Mutations in an antibody Fv modelled against a DUF551 domain-containing protein

Target sequence: MNEWISVTERLPEHEYGESTDVLTVDLYGVMRVLYFDGSNWCWLNGEPLVTIRVAPITHWMSLPNIPGDELTKEV

Starting Fv, with each chain numbered sequentially: VH: EVQLVESGGGLVQPGGSLRLSCAASGYSISLYAMNWVRQAPGKGLEWVGRIIPAVGSTQYSGKFKGRFTISADTSKNTAYLQMNSLRAEDTAVYYCARTDFRRGATLDVWGQGTLVTVSS VL: DIQMTQSPSSLSASVGDRVTITCRSSQSINVGGDDNYLEWYQQKPGKAPKLLIYKASYLESGVPSRFSGSGSGTDFTLTISSLQPEDFATYYCFQFYSFPLTFGQGTKVEIK

Co-folded model of the target and the binder:
Amino acid sequence: MNEWISVTERLPEHEYGESTDVLTVDLYGVMRVLYFDGSNWCWLNGEPLVTIRVAPITHWMSLPNIPGDELTKEV
Amino acid sequence: EVQLVESGGGLVQPGGSLRLSCAASGYSISLYAMNWVRQAPGKGLEWVGRIIPAVGSTQYSGKFKGRFTISADTSKNTAYLQMNSLRAEDTAVYYCARTDFRRGATLDVWGQGTLVTVSS
Amino acid sequence: DIQMTQSPSSLSASVGDRVTITCRSSQSINVGGDDNYLEWYQQKPGKAPKLLIYKASYLESGVPSRFSGSGSGTDFTLTISSLQPEDFATYYCFQFYSFPLTFGQGTKVEIK
């Protein structure tokens, strides 16, 4: 079972530019599928999430396996 | 109920430093953004910058780059504006103002302001 | 930076007058065709500003219905349908579209 990871504790691995896609939650509980590019949380189309008017992302977690793919769960 | 109270203003010489405080009550600063806005005597409003305490992110007007630093202490429910290398043109009333992202990203609650006077 | 230009800089009016103040942004502050991140603030001498209107046209709770906002893109208007004694103040537009956040220079509404 995945657990929420605080953005102040660690961010998704992005050493080579962009993280994998992850589930995020913002300060008000709004969830989004985003990736981190080292500077910004981004929509999957590559556009940055515009944080000036949006509550900040506070936590993230790995996406759940797609249906029928549970045997590929990482440790 | 929801209140913001600025403090720490006063008279300071050019080149000096001053730390302003914005004490919040009636809500947690960790759930909102906090802005600093100033107004020179007889002049208009000018945005200085903001902090989002929950994640520690800050943004500043380029006019104040390197001289002003915004911080927050969520355990004291207080935001701060550290002002260094003060100049005469920094003389102003300094307000803190809250942003509630759920209602259009406004400055919905303001303090009464604290006067900073930079004069030799 | 987005410049916000208000017109007029000042005006004189009588109680009961209809007052119109304009604000023009140096670039569009519209998002998605619906959301214009333009706000109006009222400030009385010696007091902090008070939010009147957000997203160009939404009235803040507790603000009298004689205040209304309109416009889209770059051109915005604050209207006071029947000016009251407590409405003599300075009014600022403000954009919350991009950093740095910026105010208009203000419009002072004075008693005639």

The site on the DUF551 domain-containing protein comprised loop residues Val7, Thr8, Leu27, Tyr28 and Val50 through Ile57, plus Thr58 on a strand. The starting heavy chain reached across this surface, while the light chain gathered around target Ile52 and Arg53. All structures were computed, so every effect on binding is a prediction rather than a measurement.

Heavy-chain Leu31Val with light-chain Tyr37Glu was predicted to bind worse than the starting design. Leu31 had hydrogen-bonded to target Tyr28 through its backbone, and Tyr37 had lain against target Arg53. Glutamate could in principle pair with arginine, but no reliable pose emerged to show this.

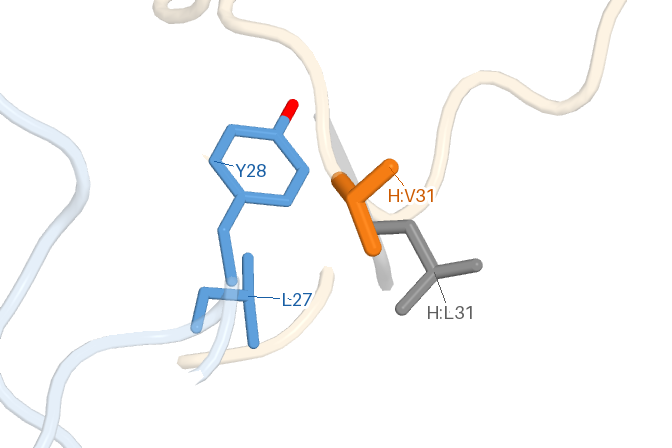
Heavy-chain Leu31Val near target Leu27 and Tyr28, with the old side chain gray, the new one orange and target residues blue. Here and below, any dashes link polar atoms that lie close in one sampled model; the text goes by what most predictions agree on, which may be fewer bonds.

Heavy-chain Leu31Val/Phe101Gly with light-chain Tyr97Phe/Ser98Asn was expected to reduce affinity sharply. The variant could not be placed with confidence. Glycine removed a ring that had touched target Tyr28, Arg53, Val54 and Ala55, plausibly leaving a gap in the interface.

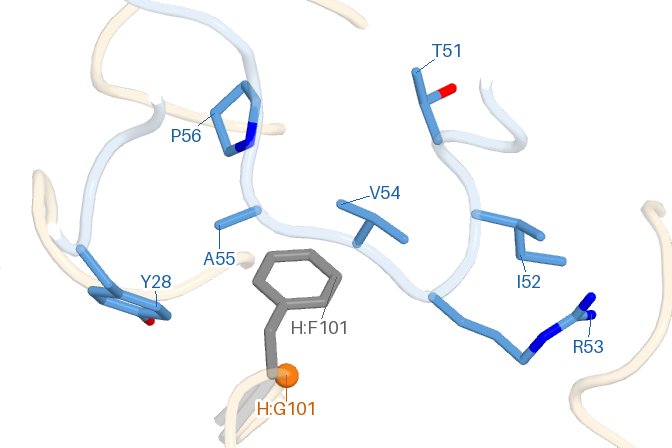
Heavy-chain Phe101Gly, overlaid on the earlier pose, with target Tyr28 and Thr51 through Pro56.

With heavy-chain Tyr32Ile/Phe101Ile, the modelled interface deteriorated. Tyr32 had only grazed target Leu27 and Tyr28, so the loss of the well-packed Phe101 ring seemed the likelier cause, although the new pose was uncertain.

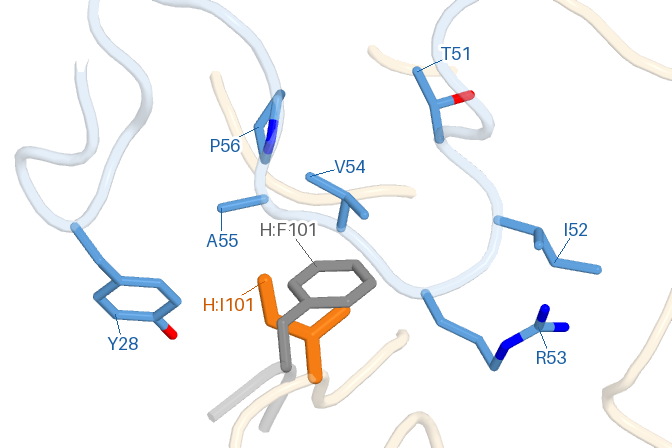
Heavy-chain Phe101Ile with target Tyr28 and Thr51 through Pro56.

Heavy-chain Arg102Tyr with light-chain Val31Lys/Phe96Tyr/Leu101Phe was predicted to impair binding severely. Arg102 had rested on target Tyr28, and Phe96 and Leu101 on target Ile52. Larger side chains may have crowded Ile52, and lysine added positive charge near target Arg53, but no dependable pose supported either explanation.

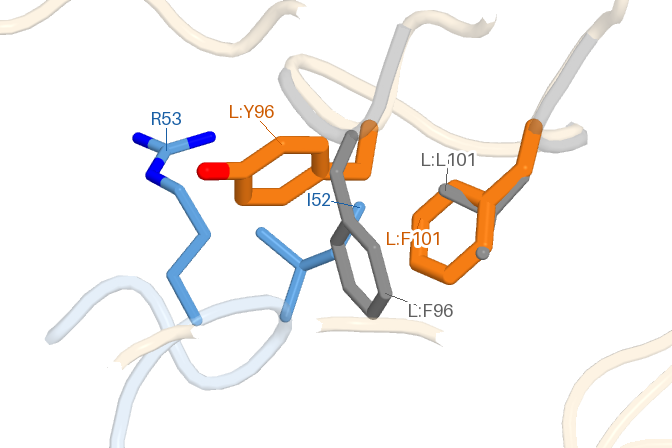
Light-chain Phe96Tyr/Leu101Phe, overlaid on the earlier pose, with target Ile52 and Arg53.

Heavy-chain Tyr32Phe/Ala54Ser/Arg102Phe with light-chain Ser98Gln was predicted to bind worse. Of the replaced residues, only Arg102 had made substantial contact, against target Tyr28. Its loss may have mattered most, but the new contacts were unresolved.

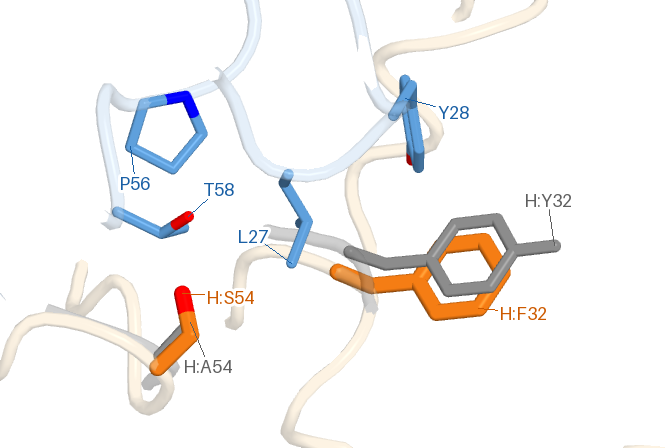
Heavy-chain Ala54Ser/Tyr32Phe with target Leu27, Tyr28, Pro56 and Thr58.

Heavy-chain Phe101Met with light-chain Tyr97Ser was expected to reduce affinity, and its placement was uncertain. Tyr97 had bonded to target Arg53 through its backbone, which serine could also supply. Flexible methionine may have been a poor substitute for a flat ring beside target Tyr28.

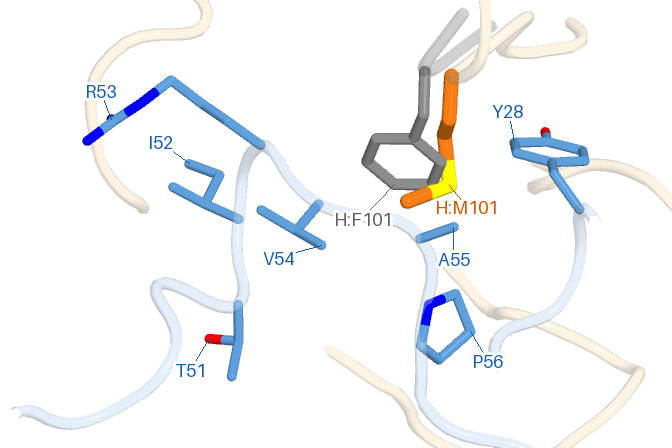
Heavy-chain Phe101Met with target Tyr28 and Thr51 through Pro56.

Heavy-chain Leu31Glu/Met34Leu/Phe101Tyr/Arg102Asp made the modelled interface deteriorate markedly. Met34 had made no stable target contact, but the other positions all met target Tyr28. Keeping an aromatic ring at 101 was not sufficient in this combination, and without a trustworthy pose the cause stayed open.

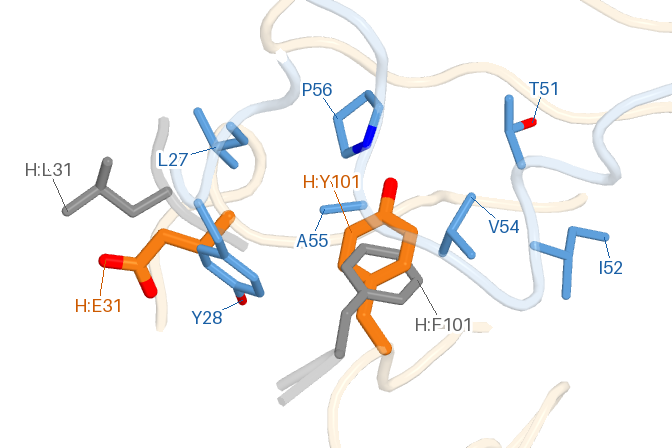
Heavy-chain Phe101Tyr/Leu31Glu with target Leu27, Tyr28, Ile52, Val54 and Pro56.

Heavy-chain Arg102Lys with light-chain Tyr37Arg/Phe99Leu/Leu101Tyr was predicted to bind far worse. The variant had no well-defined pose. Arginine at 37 may have repelled target Arg53, while the other light-chain mutations reshaped the hydrophobic surface that had held target Ile52.

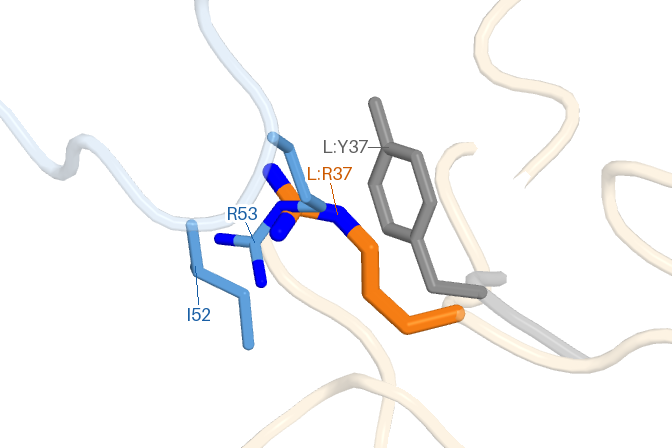
Light-chain Tyr37Arg, overlaid on the earlier pose, with target Ile52 and Arg53.

Heavy-chain Leu31Glu/Phe101Ile/Arg102Asp with light-chain Phe99Leu was expected to reduce affinity greatly. Side chains that had packed against target Tyr28 and Ile52 all became smaller, which may have weakened both patches, though the resulting geometry was unclear.

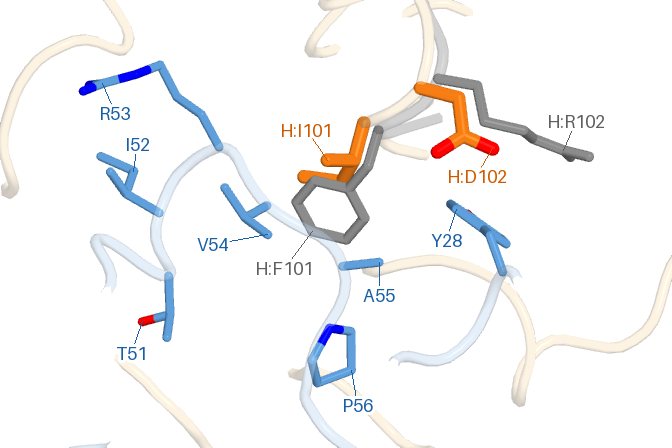
Heavy-chain Phe101Ile/Arg102Asp, overlaid on the earlier pose, with target Tyr28 and Thr51 through Pro56.

Heavy-chain Ser30Tyr/Leu31Phe/Phe101Leu with light-chain Phe99Ile was predicted to impair binding. No convincing pose was obtained. Rings added near target Leu27 and Tyr28 apparently did not offset the rings removed from against target Ile52 through Ala55.

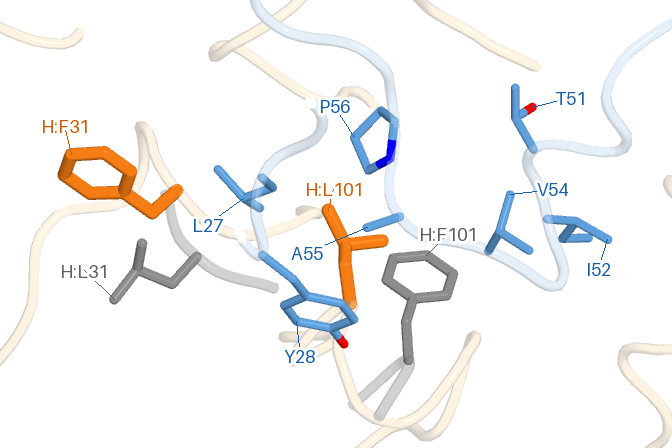
Heavy-chain Phe101Leu/Leu31Phe with target Leu27, Tyr28, Ile52, Val54 and Pro56.

Heavy-chain Gly56Arg/Phe101Trp/Gly104Asp with light-chain Tyr97His was expected to enhance affinity, and this variant became the current lead. Trp101 kept the phenylalanine's contacts, reached target Pro56 and hydrogen-bonded to the target backbone at Thr51 and Ile52. Its broad indole carries an NH donor that phenylalanine lacks, a plausible advantage against exposed loop backbone. Arg56 added packing against target Thr8, His97 preserved the backbone bond to target Arg53, and Asp104 made no lasting contact. Elsewhere, heavy-chain Arg50 traded its bond to the target Ile52 backbone for one to the Thr51 side chain, and heavy-chain Ala105 lost its packing against target Arg53.

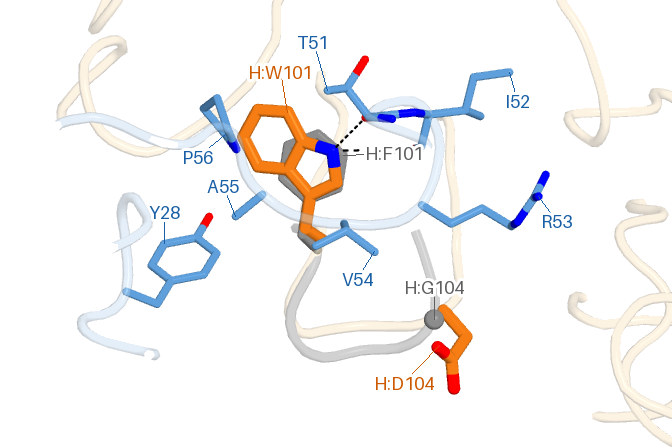
Heavy-chain Phe101Trp/Gly104Asp with target Tyr28 and Thr51 through Pro56.

Heavy-chain Trp101Phe/Arg102Leu with light-chain Phe96Asn/Ser98Gly was predicted to bind worse than the current lead. Phe101 gave up target Pro56 and the indole's hydrogen bonds, and heavy-chain Arg50 shifted from target Thr51 back to Ile52. Leu102 still met target Tyr28, while Asn96 kept target Arg53 but lost Ile52. These losses were consistent with a role for tryptophan, without isolating it.

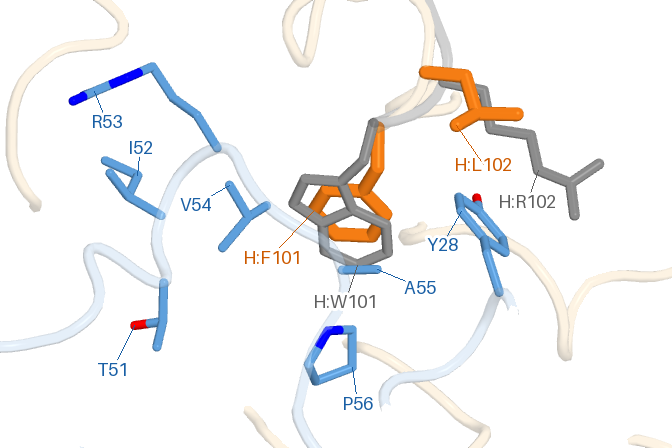
Heavy-chain Trp101Phe/Arg102Leu with target Tyr28 and Thr51 through Pro56.

With light-chain Tyr37Trp/Phe96Asn, the modelled interface improved, and both mutations were carried forward. Trp37 lay against target Arg53 as tyrosine had, and its larger ring may have suited the flat, charged guanidinium group better. Asn96 no longer packed against Arg53 but retained the backbone bond to it and the contact with target Ile52. Heavy-chain Ala105 regained its contact with Arg53.

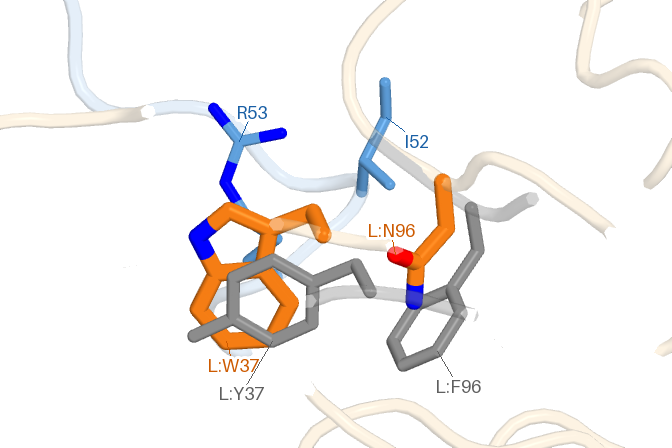
Light-chain Phe96Asn/Tyr37Trp with target Ile52 and Arg53.

Heavy-chain Ile52Ser/Arg102Phe with light-chain Asn96Glu/Ser98Arg was predicted to impair binding substantially. Serine shrank the hydrophobic side chain that had covered target Pro56, and both light-chain mutations introduced charge beside target Ile52. Either change could have been costly, but the pose was too uncertain to tell.

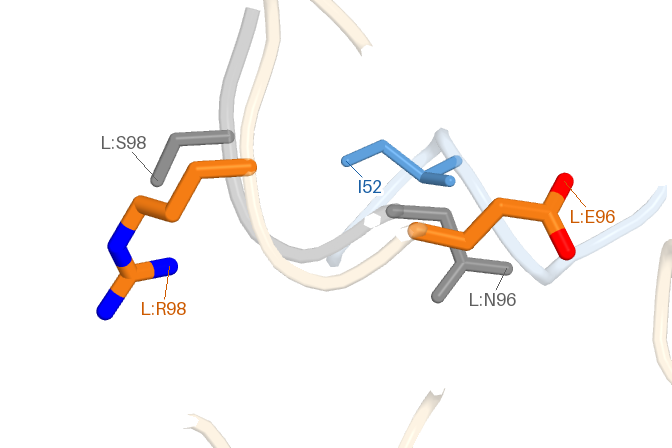
Light-chain Asn96Glu/Ser98Arg with target Ile52.

Heavy-chain Arg102Ile with light-chain Ser98Glu/Phe99Tyr/Leu101Lys was predicted to bind much worse, and no credible pose was found. Phe99 and Leu101 had given target Ile52 nonpolar surroundings, which a hydroxyl and especially a charged lysine probably disturbed.

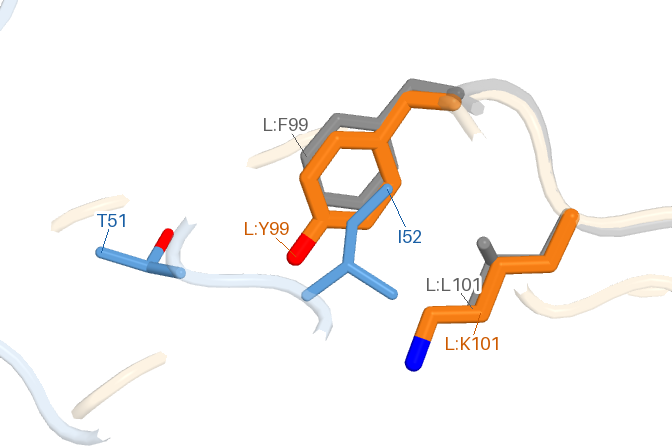
Light-chain Phe99Tyr/Leu101Lys, overlaid on the earlier pose, with target Thr51 and Ile52.

Heavy-chain Leu31Glu/Val55Ile/Arg103Glu/Ala105Gly was predicted to improve binding and became the current lead. Ile55 met target Val7, Pro56 and Thr58 as valine had, perhaps filling the space more fully. Glu31 kept the backbone bond to target Tyr28 but lost packing against Leu27, which heavy-chain Ala54 took up. Glu103 had no stable contact, and Gly105 only brushed target Ile52 and Arg53, so the contacts explained little of the gain. Leu31Glu had also appeared in poorer variants, showing the risk of judging one mutation by its group.

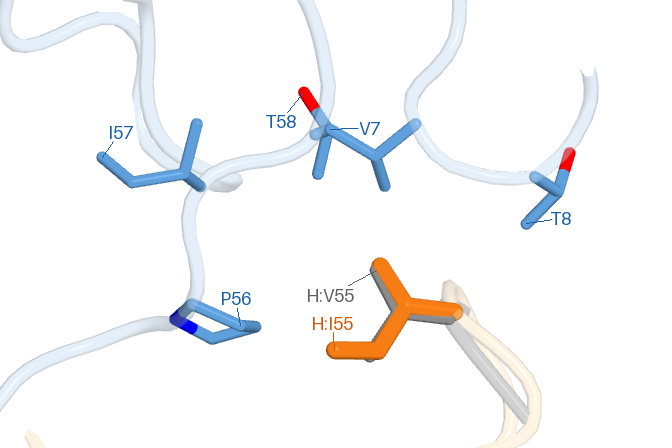
Heavy-chain Val55Ile with target Val7, Thr8, Pro56, Ile57 and Thr58.

Heavy-chain Ile55Val/Trp101Phe/Gly105Ala with light-chain Phe99Leu was expected to reduce affinity sharply. Val55 and Leu99 kept their partners, and Ala105 packed against target Arg53. Phe101, however, lost the tryptophan's contacts with target Leu27 and Arg53 and its bonds to the Thr51 and Val54 backbone, probably the main cost. Heavy-chain Arg50 also lost its bond to the target Thr51 side chain, and light-chain Asn96 its packing against target Ile52.

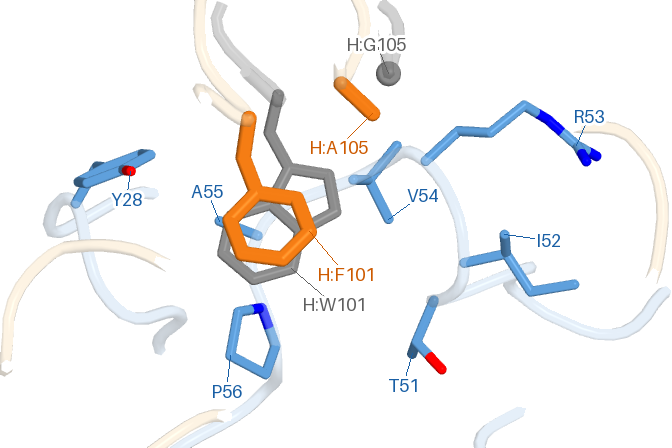
Heavy-chain Trp101Phe/Gly105Ala with target Tyr28 and Thr51 through Pro56.

With heavy-chain Ile55Leu/Arg102Phe/Asp104Glu/Gly105His, the modelled interface deteriorated. Leu55 kept target Pro56 but lost Val7 and Thr58, suggesting that this spot suited the beta-branched shape of valine or isoleucine. Phe102 only skimmed target Tyr28, and neither Glu104 nor His105 held a contact. Heavy-chain Ala54 and Trp101 and light-chain Asn96 also lost interactions.

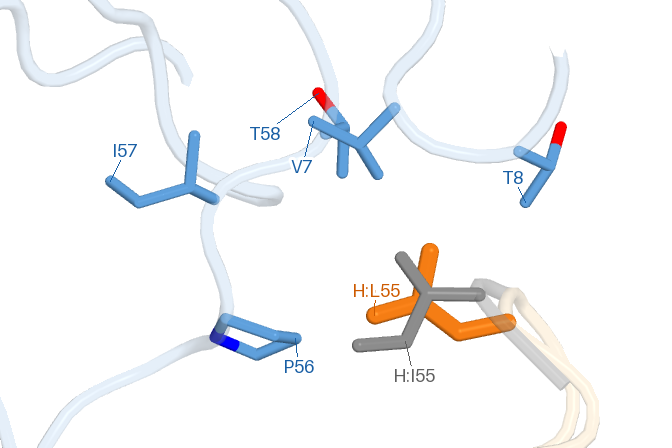
Heavy-chain Ile55Leu with target Val7, Thr8, Pro56, Ile57 and Thr58.

The best design carried heavy-chain Leu31Glu/Val55Ile/Gly56Arg/Phe101Trp/Arg103Glu/Gly104Asp/Ala105Gly and light-chain Tyr37Trp/Phe96Asn/Tyr97His. It was predicted to bind far better than the starting design, with moderate confidence in the interface.

Final sequence: VH: EVQLVESGGGLVQPGGSLRLSCAASGYSISEYAMNWVRQAPGKGLEWVGRIIPAIRSTQYSGKFKGRFTISADTSKNTAYLQMNSLRAEDTAVYYCARTDWREDGTLDVWGQGTLVTVSS VL: DIQMTQSPSSLSASVGDRVTITCRSSQSINVGGDDNWLEWYQQKPGKAPKLLIYKASYLESGVPSRFSGSGSGTDFTLTISSLQPEDFATYYCFQNHSFPLTFGQGTKVEIK

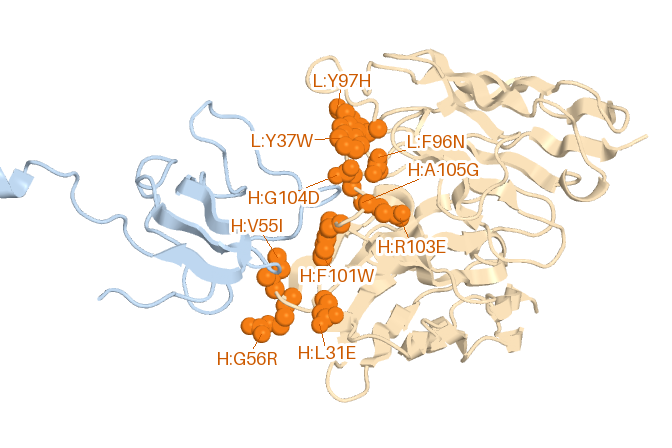
The final complex, with the target pale blue, the Fv pale orange and side chains that differ from the start as orange spheres.

Although no mutation was tested alone, the predictions favored a consistent arrangement. In the heavy chain, they favored tryptophan at 101, spanning target Leu27, Tyr28 and Arg53 through Pro56 while bonding to loop backbone. Around it, Arg102 lay against target Tyr28, Arg50 bonded to target Thr51 and Arg56 reached target Thr8. Hydrophobic Ile52 and a beta-branched residue at 55 covered target Pro56, the latter also reaching Val7 and Thr58.

In the light chain, the predictions favored an aromatic residue at 37, preferably tryptophan, against target Arg53, and nonpolar Phe99 and Leu101 around target Ile52. Light-chain 96 and 97 and heavy-chain 31 hydrogen-bonded through their backbones and accepted some polar side chains. The changes to avoid, judged by the poorer predictions that accompanied them, were anything but tryptophan at heavy-chain 101, replacement of heavy-chain Arg102 or light-chain Phe99, charge at light-chain 37, and charge or extra bulk beside target Ile52.